Side-chain changes in a minibinder against a cyclic nucleotide-binding domain-containing protein

The site on this target, a cyclic nucleotide-binding domain-containing protein from Spirochaetota, posed a problem of mixed chemistry. Its mostly helical surface set nonpolar side chains, which favor burial, among charged ones, which are costly to take out of water without a partner. The starting design was a 64-residue minibinder that met this surface with two helices. All structures and binding effects described here, however plausible, were computed rather than measured.

Target sequence: MSKITEDFIKFGFEGESGLTAEFIQKYSIKFPKNKIVFHEGERSSDVYYILEGSVFVTKKMHDTYKVLTYLEKGDIFGEMGVLEETIRSATIITREDSTFLKFTKEEFKEILKIHPRWIDKIIQDMSERIIKMIQKL

Starting design: MSILKIIIKKYIYEYLYPAYKKAYKYVKKEFKKSGQYNEKIDKEIKKEGKKNLKKLYLFLTEDL

Co-folded model of the target and the binder:
Amino acid sequence: MSKITEDFIKFGFEGESGLTAEFIQKYSIKFPKNKIVFHEGERSSDVYYILEGSVFVTKKMHDTYKVLTYLEKGDIFGEMGVLEETIRSATIITREDSTFLKFTKEEFKEILKIHPRWIDKIIQDMSERIIKMIQKL
Amino acid sequence: MSILKIIIKKYIYEYLYPAYKKAYKYVKKEFKKSGQYNEKIDKEIKKEGKKNLKKLYLFLTEDL
């Protein structure tokens, strides 16, 4: 990993180095604990990056929600709908008070061109989907 | 065609390809751990990985 990439990962989100207060103010949104960020089945395409806090990734089961996993500071969610489809595949619920960066699809595209670490997260998510798809064969 | 656009597209690909190779190694390792890995599975991993690489490259470069 190049020195520039390492410095971006370390400083871009830990100390907000490389992010201005104006950037944070423009793109940040806060949710209290136990708040739904978006529902499974919703047609939406915003992408979220977790600055602080954590979320549950859930699926509706009969009369309750099953927690599939959780995501925390440094993780991205909502990204796969941008690349393939705009229908949300899970309900995202805040696990604690949380602050996210929220981007439109087009803003996310521009961020990816200058923030290559987030490309790594997308490729990781794509890899997990490949595993699940091939396991069904 | 702008030389700058060509350079930017090349830069994007040069980032994506190593990341794709890391992803291939990760997926291959998971199938080896489960005892499911063989040449047929390897072909499917490569097929799906290349499809994903193409999707992401086009998404990043379609407006250049």

Each step changed the running best, which was initially the starting design. Below, residues numbered up to 64 belong to the binder, and those with higher numbers belong to the target.

1. Gln36Met and Phe59Arg were assessed together, and the variant was predicted to bind less strongly than the running best. The binder's Phe59 had rested against the target's Val82, Leu83, Lys105 and Lys109, while Gln36 had only grazed Gln135. The variant could not be placed reliably on the target. An arginine beside two lysines was a plausible liability, although its effect was not separated from that of Met36. Neither change was kept.

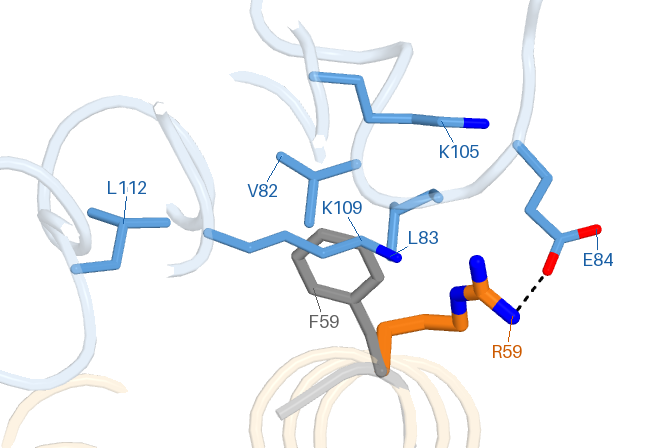
Phe59Arg is shown with the old side chain in gray, the new one in orange, and target residues including Val82, Leu83, Lys105 and Lys109 in blue. Dashes in these pictures mark polar contacts in a single prediction; only those that persist from model to model count as bonds in the text.

2. For the Glu44Leu variant, the predicted strength of binding grew. Glu44, on the second helix, had lain against the target's Ile134 and Leu137. Leucine retained only Ile134, and the neighboring Ile45 lost its contact with that residue, so the contacts alone did not explain the gain. Perhaps it helped to remove a carboxylate from nonpolar surroundings. Leu44 was carried forward.

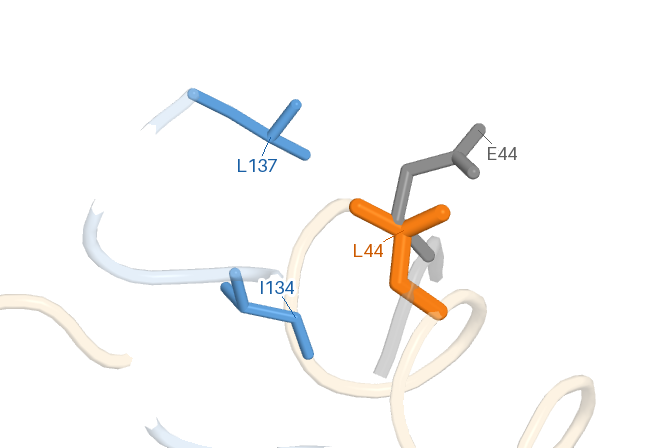
Glu44Leu is shown beside target residues Ile134 and Leu137.

3. With Tyr26Ala and Val27His made, binding was expected to be far poorer. On the first helix, Tyr26 had hydrogen-bonded to the target's Glu128 and leaned on Ile131, while Val27 had met Ser127 and Ile131. No dependable bound arrangement emerged for the variant. Alanine could supply neither the ring nor the hydroxyl, and histidine may have been too bulky or polar for the valine's place. Both changes were dropped.

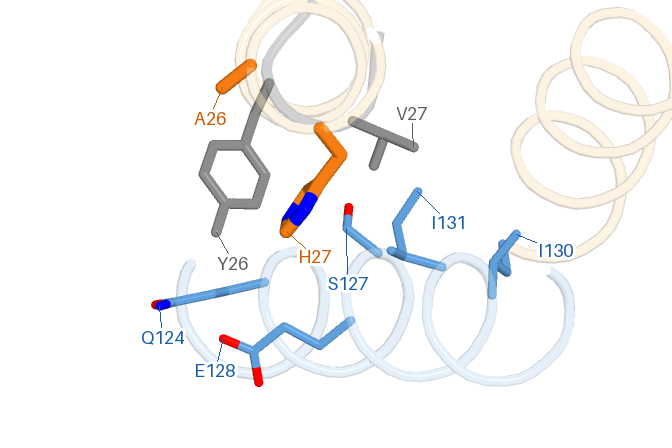
Tyr26Ala and Val27His are shown near target residues Ser127, Glu128 and Ile131.

4. Phe31Ile with Leu56Ile was predicted to benefit binding. Ile31 kept the phenylalanine's contacts with the target's Ile131 and Ile134 but not Gln135, and Ile56 reached Met126 in addition to Ile123. Elsewhere, Gln36 gained a hydrogen bond to the backbone of Ile134, Ile45 returned to Ile134, and Leu44 shifted from there to Met133. The branched side chains may have let the helices settle more snugly, though neither could be credited alone. Both entered the running best.

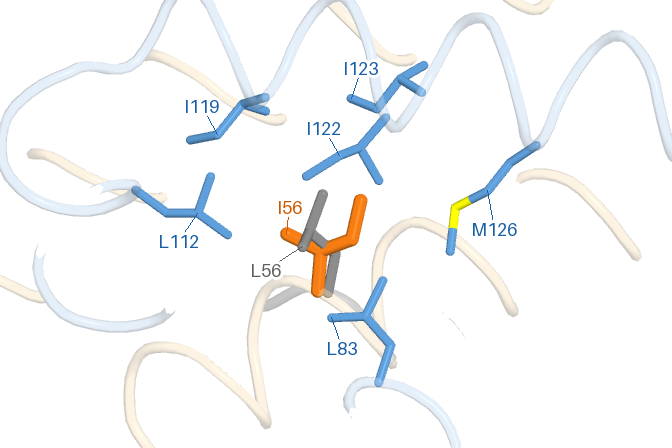
Leu56Ile is shown among target residues including Ile122, Ile123 and Met126.

5. When Tyr11Gln, Pro18Val and Lys55Ile were assessed, the variant was modelled as binding more strongly than the running best. Ile55 gave up the lysine's salt bridge to the target's Glu84, but still touched that residue and added Leu83. Tyr11 had only brushed Pro116, and Gln11 made no lasting contact, nor did either residue at position 18. Removing a proline may have steadied the first helix, so the gain need not have arisen at the interface. All three changes were retained.

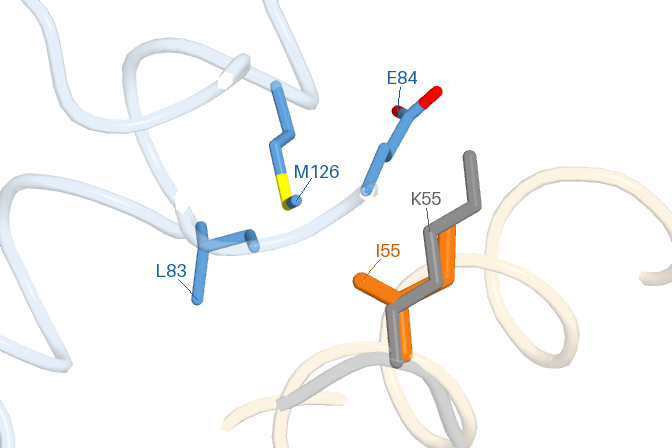
Lys55Ile is shown with target residues Leu83, Glu84 and Met126.

6. For the Glu30Asn, Ile56Asn and Leu60Arg variant, the computed strength of binding shrank sharply. Glu30 had lain on the target's Ile131, Ile56 on Ile123 and Met126, and Leu60 on Leu112. The new contacts were unknown because the variant's placement was uncertain. Offering an amide and a charge where aliphatic side chains had covered a nonpolar surface was a likely cause. The running best stood.

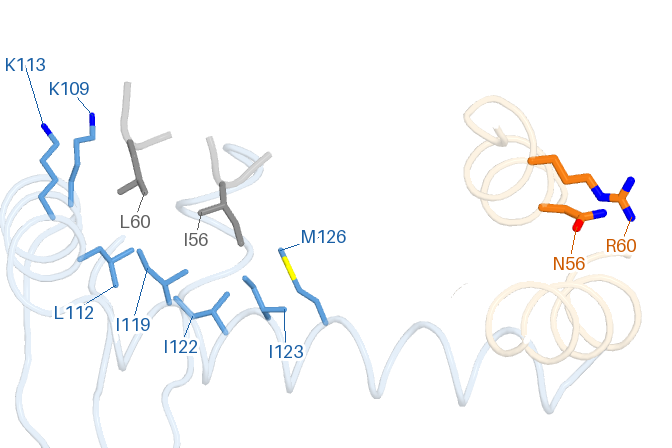
Ile56Asn and Leu60Arg are overlaid on the earlier design's pose, near target residues Leu112, Ile123 and Met126.

7. Once Tyr15Phe, Glu48Lys and Asp63Met were made, binding was predicted to be much poorer. Phe15 still touched the target's Ile119, but lost Pro116 and, lacking a hydroxyl, the hydrogen bonds to that residue's backbone and to Asp120. Met63 lay against Lys109, whereas the aspartate had formed a salt bridge with Lys113 despite sitting near Glu110. Lys48 met Ile130 and Met133 as glutamate had. The lost polar pairings offered the readiest explanation, though the charge reversal could have contributed. None was kept.

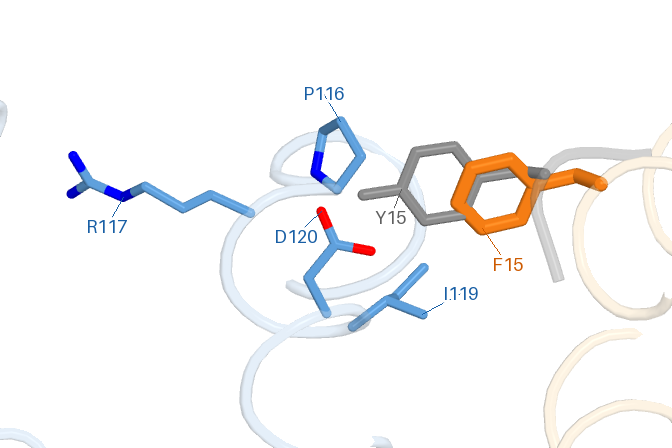
Tyr15Phe is shown with target residues Pro116, Arg117, Ile119 and Asp120.

8. Ile55Asn was predicted to be roughly neutral for binding. Asparagine only skimmed the target's Leu83 and Glu84, against which isoleucine had packed. That packing therefore seemed to contribute little, which cautioned against crediting it for the gain in step 5. Ile55 stayed.

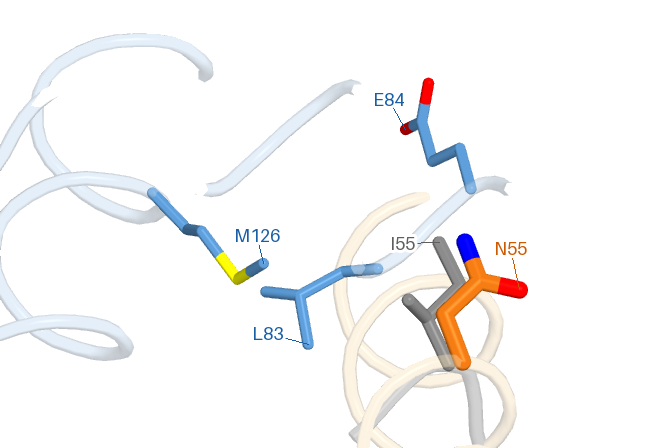
Ile55Asn is shown beside target residues Leu83, Glu84 and Met126.

9. Ala19Lys and Asn52Ser were assessed as a pair, and the variant was expected to bind less strongly than the running best. Lys19 pressed against the target's Asp120 and Ile123, which alanine had scarcely reached, and formed a salt bridge with Asp120. However, Tyr15 lost its hydrogen bond to the same aspartate, suggesting competition for it. Ser52 remained on Met126, and Tyr26 picked up Ser127. The pair was discarded.

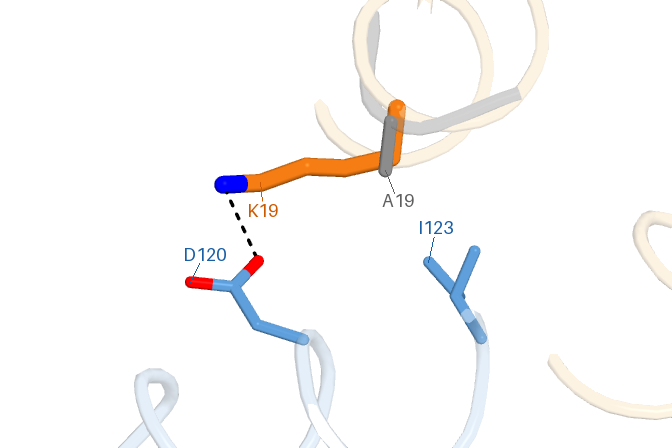
Ala19Lys is shown with target residues Asp120 and Ile123.

10. For Asn52Ser alone, the predicted strength of binding fell. Serine touched the target's Met126 as asparagine had, and the backbone of Leu60 even gained a hydrogen bond to Lys113, so the contacts left the loss unexplained. The shorter side chain may have covered the methionine less fully. This change could thus have accounted for step 9 without any harm from Lys19. Asn52 remained.

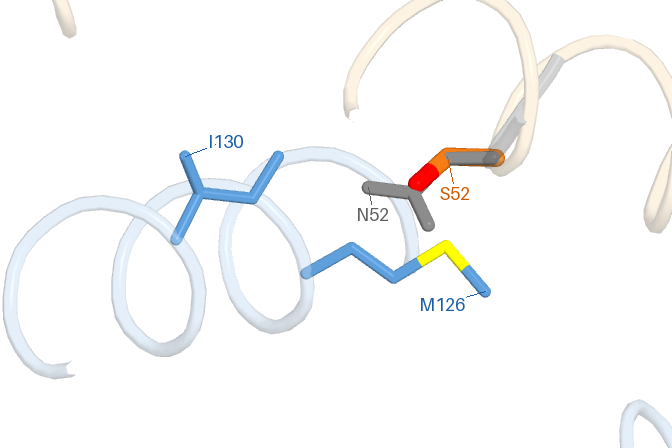
Asn52Ser is shown near target residues Met126 and Ile130.

11. With Gln36Asn, Ile41Gln and Ile45Thr in place, modelled binding was far poorer. All three original residues had converged on the target's Ile134. The shorter Asn36 lost the hydrogen bond to its backbone, Gln41 kept contact but brought a polar amide, and Thr45 only grazed it and Ile130. Ile31, Ile55 and Phe59 also lost contacts, suggesting that a weaker grip at this end loosened the wider interface. The changes were dropped.

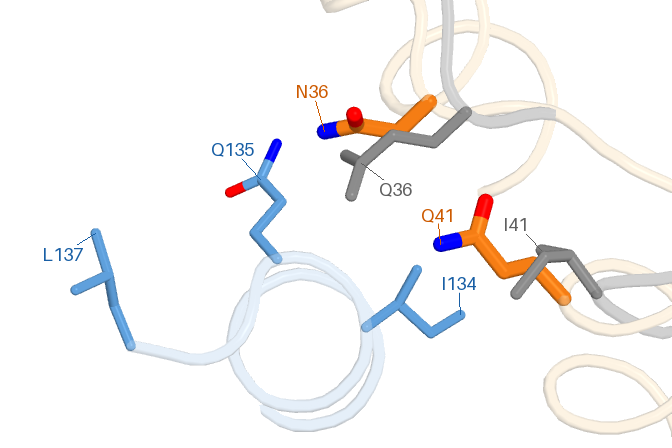
Gln36Asn and Ile41Gln are shown with target residues Ile134, Gln135 and Leu137.

12. Tyr26His with Phe59Met was predicted to be highly detrimental to binding. His26 preserved the hydrogen bond to the target's Glu128, but not the tyrosine's packing against Glu128 and Ile131. Phe59 had by now nestled among Val82, Leu83, Lys105, Phe108, Lys109 and Leu112, of which methionine reached only Val82 and Lys109. The salt bridge from Asp63 to Lys113 also disappeared. The larger rings probably provided coverage that their replacements could not, and both were left in place.

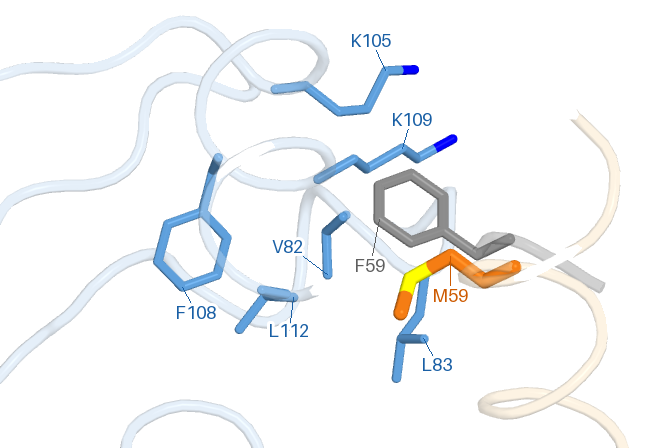
Phe59Met is shown among target residues including Val82, Phe108, Lys109 and Leu112.

13. Lys29Arg was assessed next, and the variant was computed to bind about as strongly as the running best. Neither side chain made persistent contact with the target, and the charge was conserved, which probably explained the indifference. Lys29 was retained.

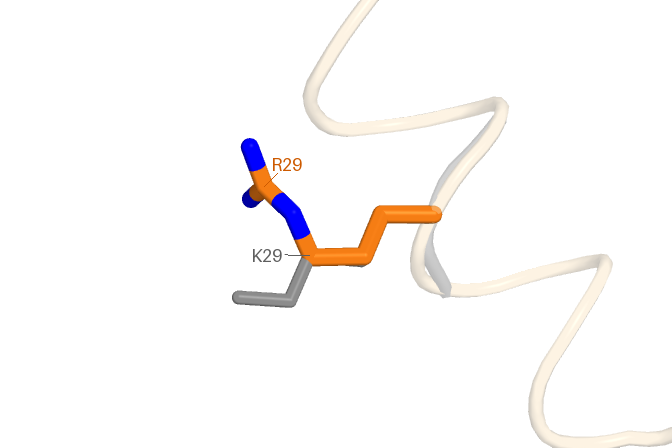
Lys29Arg is shown with no target residue close enough to be drawn.

14. For the Ile55Thr and Phe59Tyr variant, the expected strength of binding declined. Thr55 kept the target's Leu83 but lost Glu84. Tyr59 hydrogen-bonded to the backbones of Lys105 and Lys109, yet no longer touched Leu83 or Leu112. Since position 55 had tolerated asparagine, suspicion fell mainly on the tyrosine, whose new bonds may not have repaid the lost nonpolar contact. Neither change was adopted.

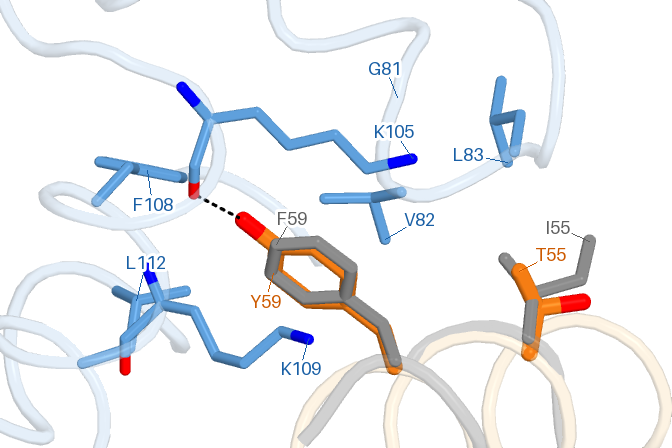
Ile55Thr and Phe59Tyr are shown near target residues Leu83, Lys105, Lys109 and Leu112.

15. With Glu30Thr and Phe59Asn made, binding was predicted to be poorer. Thr30 lay on the target's Ile131 as glutamate had, but Asn59 retained only Leu83 and Lys109 of the phenylalanine's partners. Tyr15 lost its hydrogen bond to the Pro116 backbone, while Ile56 and Leu60 gained contacts with Ile122 and Ile119, respectively. An underfilled pocket around position 59 seemed the likeliest cause. The running best was unchanged.

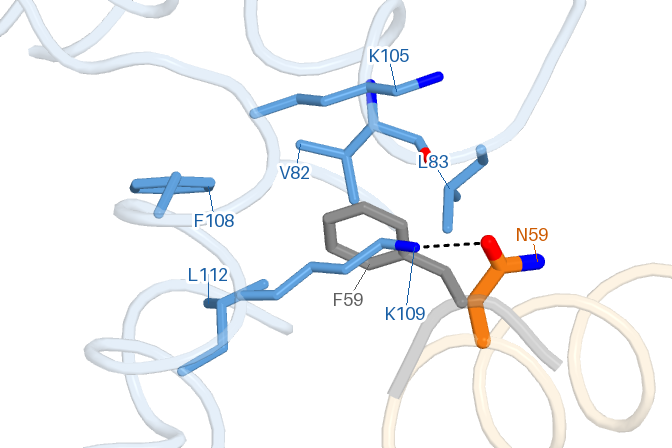
Phe59Asn is shown among target residues including Leu83, Phe108 and Lys109.

16. Ile41Tyr, Ile55Phe and Phe59Tyr together were modelled as strongly detrimental to binding. Tyr41 added the target's Leu137 to Ile134, and Phe55 exchanged Glu84 for Val82. Tyr59 kept only Val82 and Lys109, with a hydrogen bond from its own backbone to the latter. Gln36 lost its bond to Ile134, and Ile56 left Ile123. The added bulk may have kept the second helix from seating closely. None was carried forward.

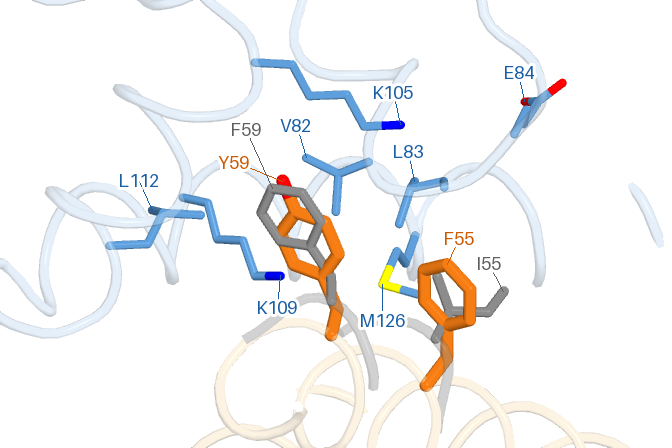
Ile55Phe and Phe59Tyr are shown near target residues Val82, Leu83, Glu84 and Lys109.

The overall best was the design from step 5, carrying Tyr11Gln, Pro18Val, Phe31Ile, Glu44Leu, Lys55Ile and Leu56Ile. It was predicted to bind far better than the starting design, and its interface was modelled with confidence.

Final design: MSILKIIIKKQIYEYLYVAYKKAYKYVKKEIKKSGQYNEKIDKLIKKEGKKNLKIIYLFLTEDL

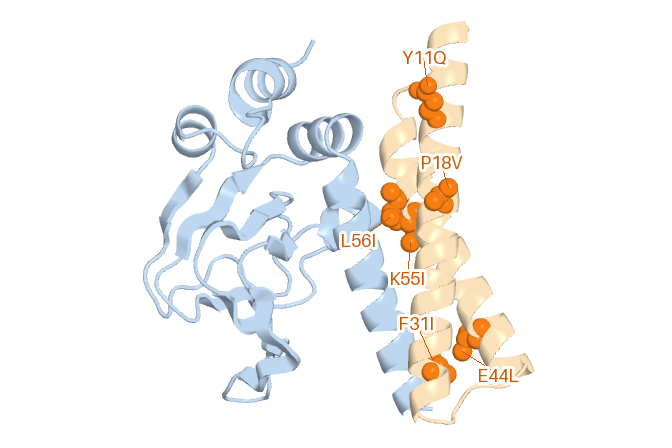
The final complex is shown with the target in pale blue, the binder in pale orange, and the side chains that differ from the start as orange spheres.

For this target, the predictions favored a long nonpolar binder face with a few well-placed polar partners. At one end, Phe59 filled the pocket between the target's Val82, Leu83, Phe108 and Leu112, with Leu60 alongside. In the middle, Ile56 and Asn52 covered Met126, and Tyr26 and Val27 met Ile131. At the other end, aliphatic residues at binder positions 31, 41, 44 and 45 gathered around Met133 and Ile134. The favored polar links ran from the binder's Tyr15 to Asp120 and the Pro116 backbone, Tyr26 to Glu128, Gln36 to the Ile134 backbone, and Asp63 to Lys113. Position 29 accepted arginine, and position 55 accepted asparagine.

Most of these preferences were inferred from grouped changes, with only leucine over glutamate at 44 and asparagine over serine at 52 shown singly. Within that limit, the predictions favored keeping phenylalanine at 59 and both interface tyrosines, and avoiding polar replacements at 27, 41, 45, 56 and 60 or several bulkier rings along the second helix.